Antibody substitutions against a Bacillales LSM domain-containing protein

The target is an LSM domain-containing protein from Bacillales: MAELLSSYIGRQIEVYLPNQFLEGTLLSVGDNSFLLAVRNGSYVDPAETLTIFYENVEAVRVLSLATA

The starting antibody Fv, numbered sequentially along each chain: VH: EVQLVESGGGLVQPGGSLRLSCAASGFTFSDYWMNWVRQAPGKGLEWVGQIQSKANGYTTHYAESVKGRFTISRDDSKNSLYLQMNSLKTEDTAVYYCARNGYSNKGLDYWGQGTTVTVSS VL: DIVMTQTPLSLSVTPGQPASISCKSSQSEEVFNFKHSLNWVLQKPGQSPQRLIYEASKRFSGVPDRFSGSGSGTDFTLKISRVEAEDVGVYYCMQSLRPPTFGQGTKLEIK

Modelled complex:
Amino acid sequence: MAELLSSYIGRQIEVYLPNQFLEGTLLSVGDNSFLLAVRNGSYVDPAETLTIFYENVEAVRVLSLATA
Amino acid sequence: EVQLVESGGGLVQPGGSLRLSCAASGFTFSDYWMNWVRQAPGKGLEWVGQIQSKANGYTTHYAESVKGRFTISRDDSKNSLYLQMNSLKTEDTAVYYCARNGYSNKGLDYWGQGTTVTVSS
Amino acid sequence: DIVMTQTPLSLSVTPGQPASISCKSSQSEEVFNFKHSLNWVLQKPGQSPQRLIYEASKRFSGVPDRFSGSGSGTDFTLKISRVEAEDVGVYYCMQSLRPPTFGQGTKLEIK
Repeated sequence: MAELLSSYIGRQIEVYLPNQFLEGTLLSVGDNSFLLAVRNGSYVDPAETLTIFYENVEAVRVLSLATA
Repeated sequence: EVQLVESGGGLVQPGGSLRLSCAASGFTFSDYWMNWVRQAPGKGLEWVGQIQSKANGYTTHYAESVKGRFTISRDDSKNSLYLQMNSLKTEDTAVYYCARNGYSNKGLDYWGQGTTVTVSS
Repeated sequence: DIVMTQTPLSLSVTPGQPASISCKSSQSEEVFNFKHSLNWVLQKPGQSPQRLIYEASKRFSGVPDRFSGSGSGTDFTLKISRVEAEDVGVYYCMQSLRPPTFGQGTKLEIK
């Protein structure tokens, strides 16, 4: 998974975990994990950076780039 | 044993409102995401929406066909899931099921018996 | 939204014979492990839907081993090795990415 995800750094992705769903920006890709900047839905709150371990990932969907 | 029992269905005129309930038992309700799914007469299954657990901030998502008209809520102290339906249309006529979201990619693993909503003049 | 397309929509089978149902996804975007989101449910006559298969190929507890699921990418199949009278009903494939969507259903009948 790490090799496949590395080409999508900077993209918006959906991450499906056991009983959890995250949406955010793929910041970096490591050997066993990747970093995700998660949007909290509030304009005034800063984005949270989470470490996501591949062993917990059920699916990842790379969202389409915004047009223009 | 996991049980889900829907109630609150009935006959309502277009533009009306109705509130469905789902009583859960046999599992730790507060730990699970819950869904509403409907089935129009003689048709297939259509997902309506989802509410996540307290750990996920009770985040809700809706099918585009119901967004802005339907509101999902839950009361973990009562092991209950709710669907508030406003501005009902004839195309909302269906059997409405509540369904539990299973852990680890198990989809909708338990379903209730359904409650019938009929929207007609 | 991901469209799930089932074929056939209706299937009439002699008891003891095999049955096969196809489910195809419109998802062509970059989705890793899509098969992990793929499930099958059965709605028997007069009943609510019940779980059969998760992660494309894994049977839920209590599901007979004559049911098997397979597939990858966008193409998935549910097979019943020997159809029994209790297997009648409508079979739906479902994907659980957002928003979750169902196939149209395949009605299995005994002839």

All structures and binding effects described here are computed, and none is measured.

What does light-chain H36N do to the starting template? This CDR-L1 histidine only grazes target E58. The modelled interaction stays about the same, and the template is kept. Asparagine forms a hydrogen bond to the backbone of E58, which apparently adds little.

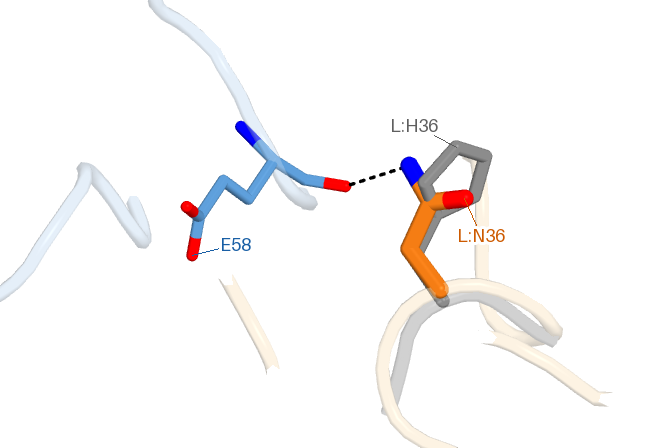
Light-chain H36N beside target E58, with the old side chain in gray, the new one in orange and the target in blue. Each close-up shows one of several predicted models, with close polar atoms joined by dashes; the discussion ignores those that don't recur across predictions.

How does light-chain E30P fare? The glutamate, also in CDR-L1, rests against target Y8 and V62 and shares a backbone hydrogen bond with V62. The predicted effect is positive, and this variant becomes the template. Proline keeps those contacts, and its ring may hold the loop in a shape that suits the target strand. Elsewhere, light-chain I2 meets target R61, light-chain E29 gains contact with target V62 and a salt bridge to target R11, and heavy-chain W33 leaves target F21.

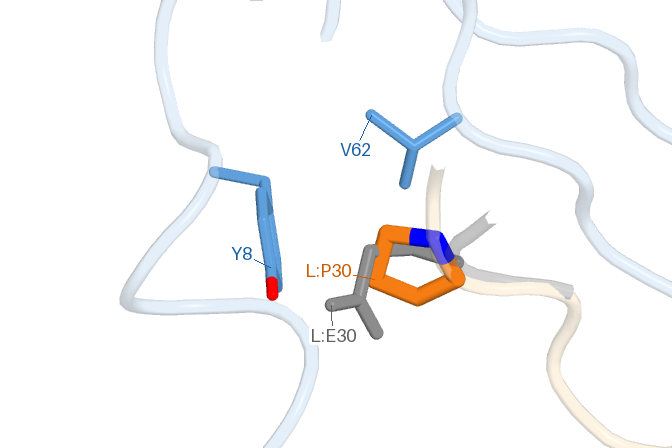
Light-chain E30P with target Y8 and V62.

What happens with light-chain F32T? This CDR-L1 phenylalanine lies against the target's helical L4, L5 and Y8 and its strand residue V60, whose backbone it also hydrogen-bonds. The modelled interaction gets weaker, so phenylalanine stays. The variant cannot be placed reliably on the target; a small, polar threonine probably covers this hydrophobic patch poorly.

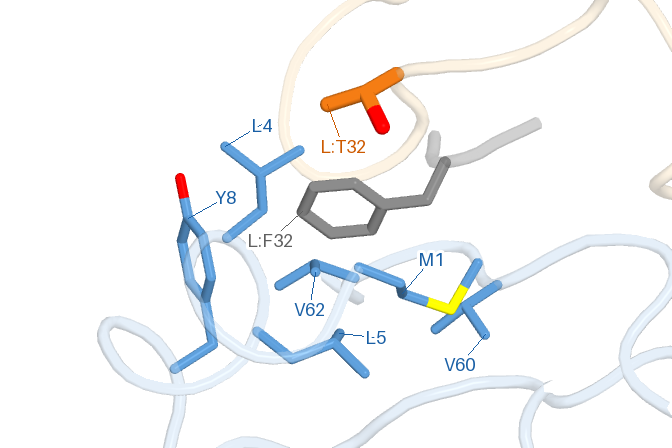
Light-chain F32T laid onto the template's pose, with target L4, L5, Y8 and V60.

What does light-chain H36N do with light-chain P30 in place? The histidine now hydrogen-bonds to the backbone of target E58. The predicted effect is roughly neutral, and the template is unchanged. Asparagine makes the same bond, suggesting that either polar side chain can serve.

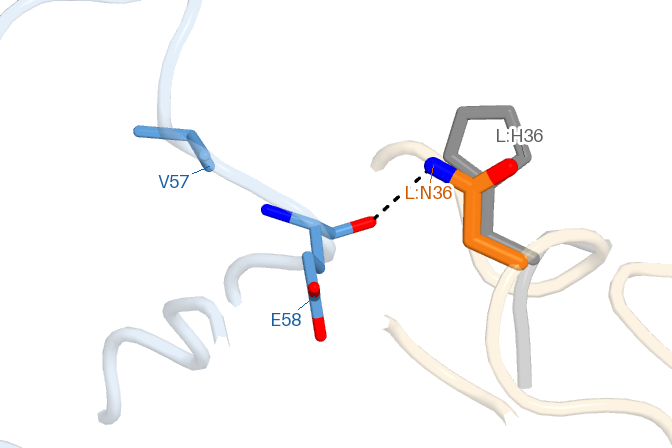
Light-chain H36N with target V57 and E58.

What comes of light-chain E29P? This CDR-L1 glutamate forms a salt bridge with target R11 and touches target V62 and S64. The step has a negative predicted effect and is not carried forward. Proline sits against target V62, L63 and S64, but that packing seems not to make up for the lost charge pair.

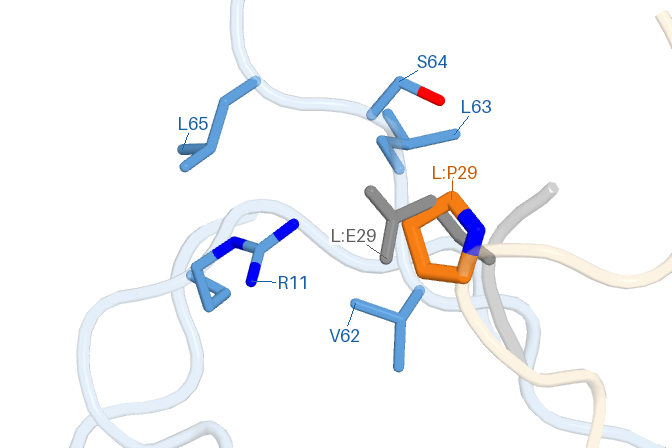
Light-chain E29P among target R11, V62, L63 and S64.

How does CDR-L3 respond to light-chain L97Y? The leucine leans on Y16, in a target strand. The modelled interaction gets much weaker, and leucine is retained. No dependable binding arrangement emerges, so the cause is uncertain, though the tyrosine ring may be too bulky for the space.

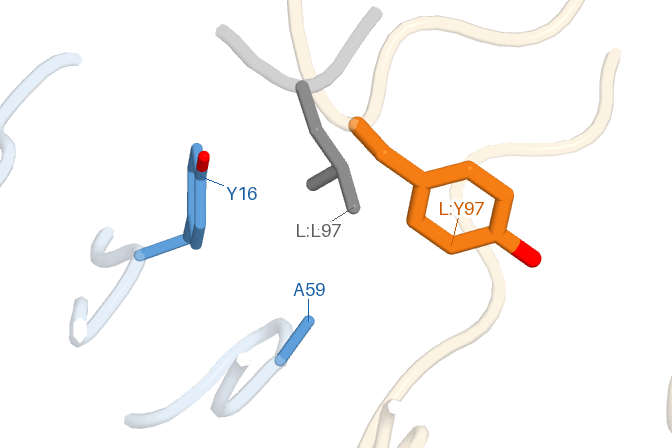
Light-chain L97Y near target Y16 and A59.

And light-chain L97V, which replaces the same leucine against target Y16? The predicted effect is strongly negative, leaving the template as it was. The variant's position on the target is unclear, but valine is shorter and branches nearer the backbone, so it may fail to reach Y16. Hydrophobic character alone appears insufficient.

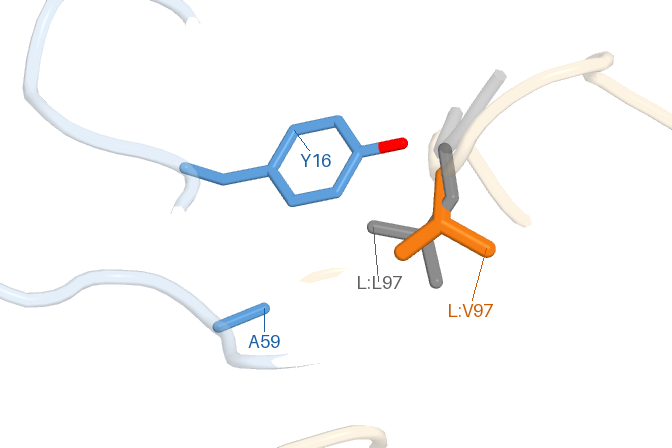
Light-chain L97V near target Y16 and A59.

What about light-chain S28L? This CDR-L1 serine just brushes target S64. The modelled interaction gets weaker, and serine stays. Leucine finds no lasting partner on the target. The contacts do little to explain the loss, although a greasy side chain left in solvent could be unfavorable.

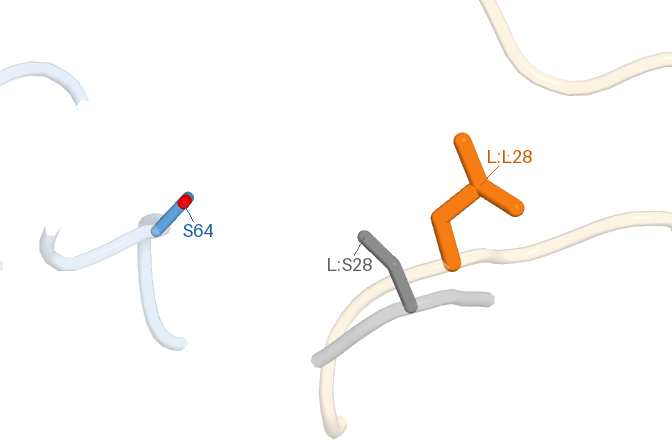
Light-chain S28L beside target S64.

What does heavy-chain N56Q change? The asparagine, in CDR-H2, makes only glancing contact with target N19 and Q20. The predicted effect is about neutral, and the substitution is not adopted. The longer glutamine hydrogen-bonds to the backbone of N19, a gain perhaps offset by the cost of ordering a more flexible side chain.

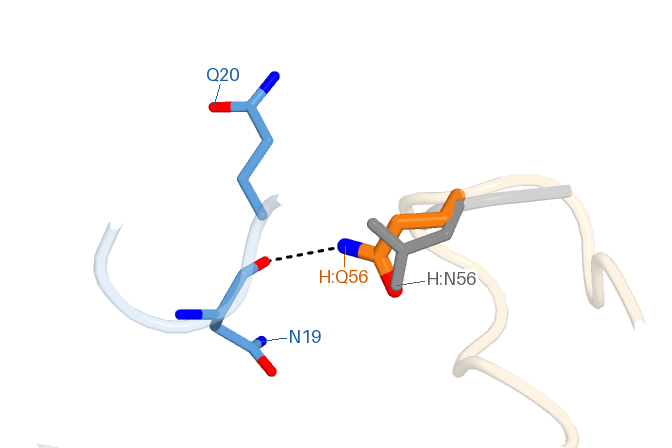
Heavy-chain N56Q with target N19 and Q20.

How does light-chain E29D compare with the template? Here glutamate pairs with target R11 and lies against target V62 and S64. The modelled interaction becomes much weaker, so glutamate remains. The aspartate variant has no trustworthy placement. Since it keeps the charge and is one carbon shorter, reach or geometry probably matters.

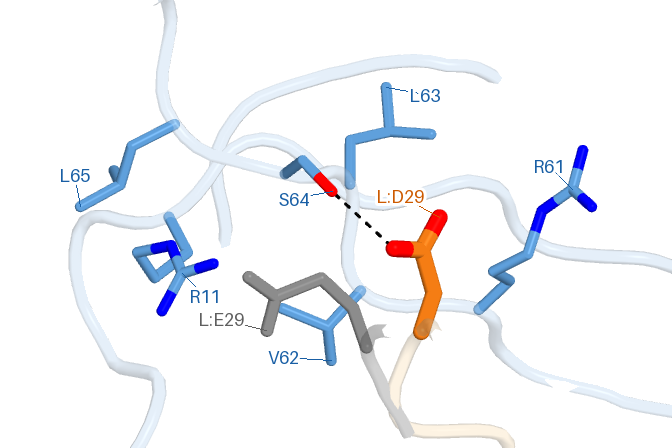
Light-chain E29D among target R11, R61, V62 and S64.

What follows from light-chain F32I? Phenylalanine covers target L4, L5, Y8 and V60 and pairs with the V60 backbone. The modelled interaction gets stronger, and the substitution joins the template. Isoleucine trades Y8 for target M1 and keeps the rest. It branches as threonine does but is larger and wholly nonpolar, which may explain their different outcomes. Meanwhile, light-chain E29 moves its salt bridge from target R11 to R61, leaves target V62 and gains hydrogen bonds to the side chain and backbone of target S64. Light-chain I2 loses contact with target R61.

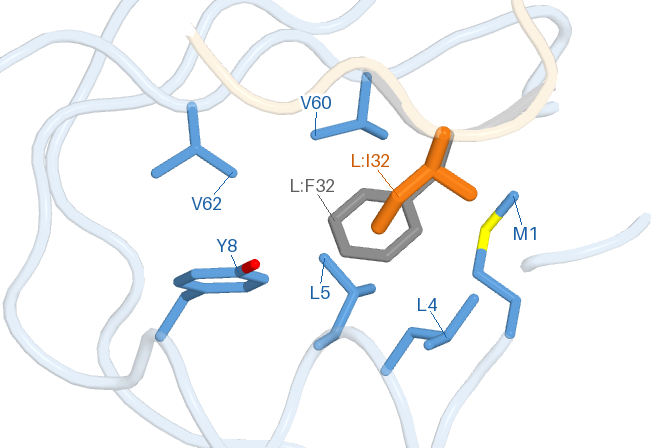
Light-chain F32I with target M1, L4, L5, Y8 and V60.

How does this template take light-chain E29I? Besides its salt bridge with target R61 and hydrogen bonds to target S64, the glutamate rests against target L63 and S64. A large negative effect is predicted, and the step is set aside. The variant cannot be positioned with confidence, plausibly because an isoleucine side chain can supply none of those polar bonds.

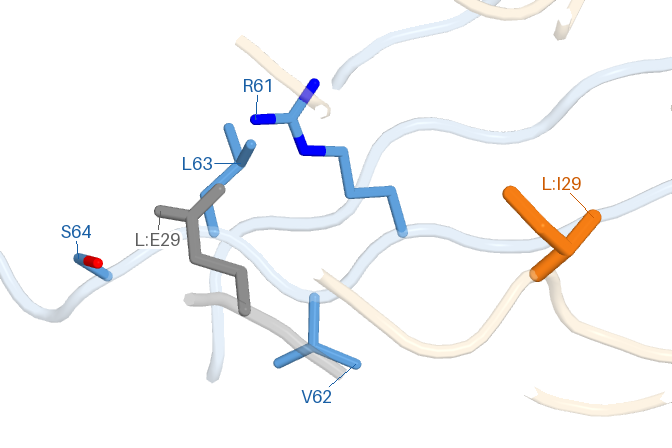
Light-chain E29I laid onto the template's pose, with target R61, V62, L63 and S64.

What happens when heavy-chain N56L replaces the asparagine that skims target N19 and Q20? The predicted effect is negative, so asparagine is kept. Leucine settles against Q20, while heavy-chain W33 loses its packing against target N19. Given that glutamine is tolerated, this polar patch seems to prefer an amide to a hydrocarbon.

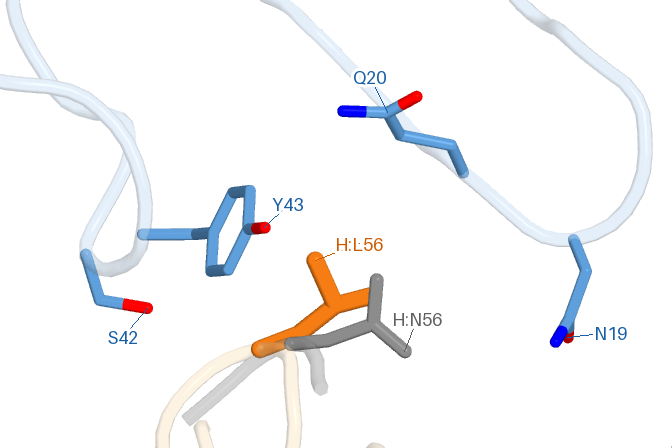
Heavy-chain N56L with target N19, Q20, S42 and Y43.

What does light-chain P30E, a return to the starting residue, do now? Proline contacts target Y8 and V62 and shares a backbone hydrogen bond with V62. The modelled interaction gets much weaker, and proline stays. Glutamate preserves the backbone bond but loses the packing. Heavy-chain W33 regains target F21 and light-chain R98 forms a salt bridge with target E23, yet these apparently cannot replace proline's fit and rigidity.

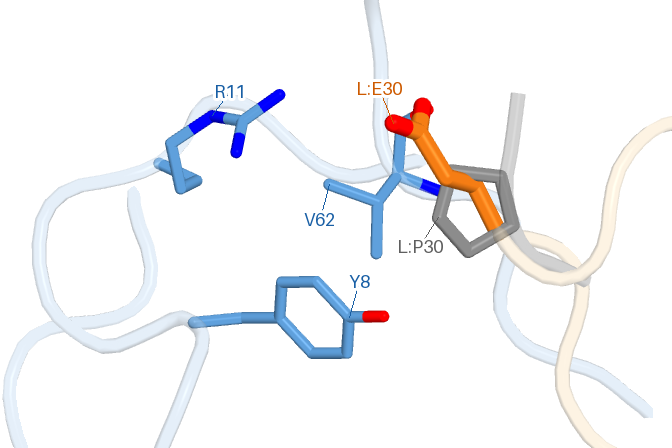
Light-chain P30E with target Y8, R11 and V62.

What is the outcome of light-chain L97D, at the leucine that touches target Y16? The predicted effect is strongly negative, and the template stands. No reliable complex emerges. Burying a short, charged side chain against an aromatic ring is likely to be costly; taken with tyrosine and valine, this suggests a need for both leucine's shape and its nonpolar character.

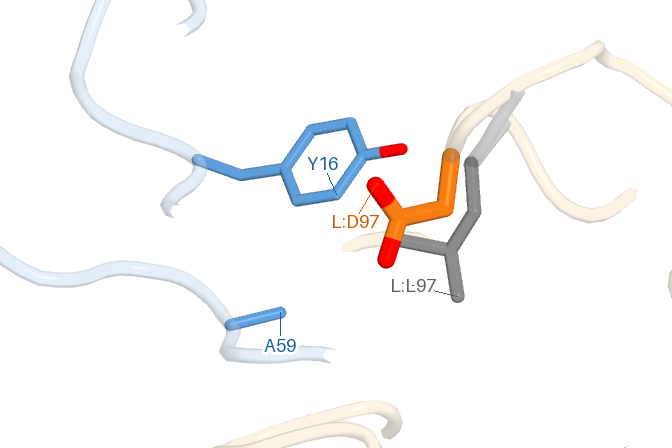
Light-chain L97D laid onto the template's pose, with target Y16 and A59.

How does light-chain S37M turn out? This CDR-L1 serine has no consistent contact with the target. The modelled interaction gets stronger, and the variant becomes the template. Methionine reaches target Y16 and A59, probably because its long, flexible side chain can cover a nonpolar strand surface beyond serine's range. Light-chain E29 also gains packing against target R61.

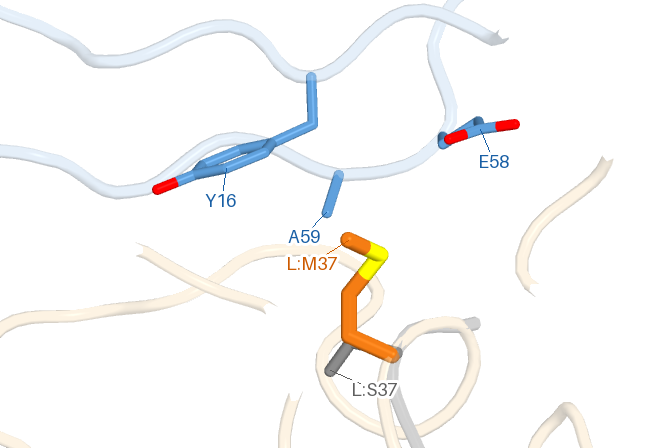
Light-chain S37M with target Y16, E58 and A59.

The best design overall carries light-chain E30P + F32I + S37M: VH: EVQLVESGGGLVQPGGSLRLSCAASGFTFSDYWMNWVRQAPGKGLEWVGQIQSKANGYTTHYAESVKGRFTISRDDSKNSLYLQMNSLKTEDTAVYYCARNGYSNKGLDYWGQGTTVTVSS VL: DIVMTQTPLSLSVTPGQPASISCKSSQSEPVINFKHMLNWVLQKPGQSPQRLIYEASKRFSGVPDRFSGSGSGTDFTLKISRVEAEDVGVYYCMQSLRPPTFGQGTKLEIK

Its modelled interaction is much stronger than that of the start, although the interface is predicted with only moderate confidence.

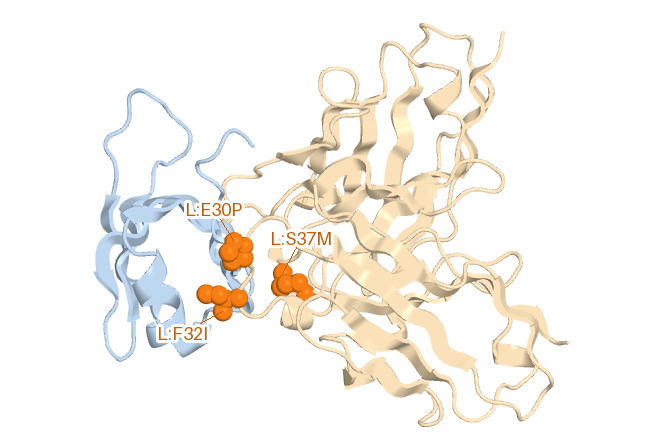
The whole final complex, with the target in pale blue, the binder in pale orange and the side chains that differ from the start as orange spheres.

What does this target want from a binder? The predictions favor a CDR-L1 that runs along the target strand, with light-chain positions 30 and 32 hydrogen-bonded, backbone to backbone, to target V62 and V60. On the light chain, they prefer proline at 30 against target Y8 and V62, isoleucine at 32 against target L4, L5 and V60, and methionine at 37 over target Y16 and A59. They also favor keeping light-chain E29, long enough to pair with a target arginine, and light-chain L97 against target Y16.

Other modelled contacts come from positions that are never varied, so their preferences are untested. Light-chain R98 makes backbone hydrogen bonds with target Y16 and R61, heavy-chain W33 and Y103 lie against target N19, and heavy-chain N105 touches target E58.

There is some latitude for histidine or asparagine at light-chain 36, and for either amide at heavy-chain 56. The predictions argue against leucine at heavy-chain 56 or light-chain 28, a shorter or uncharged residue at light-chain 29, glutamate at light-chain 30, threonine at light-chain 32, and a bulkier, shorter or charged replacement for light-chain L97.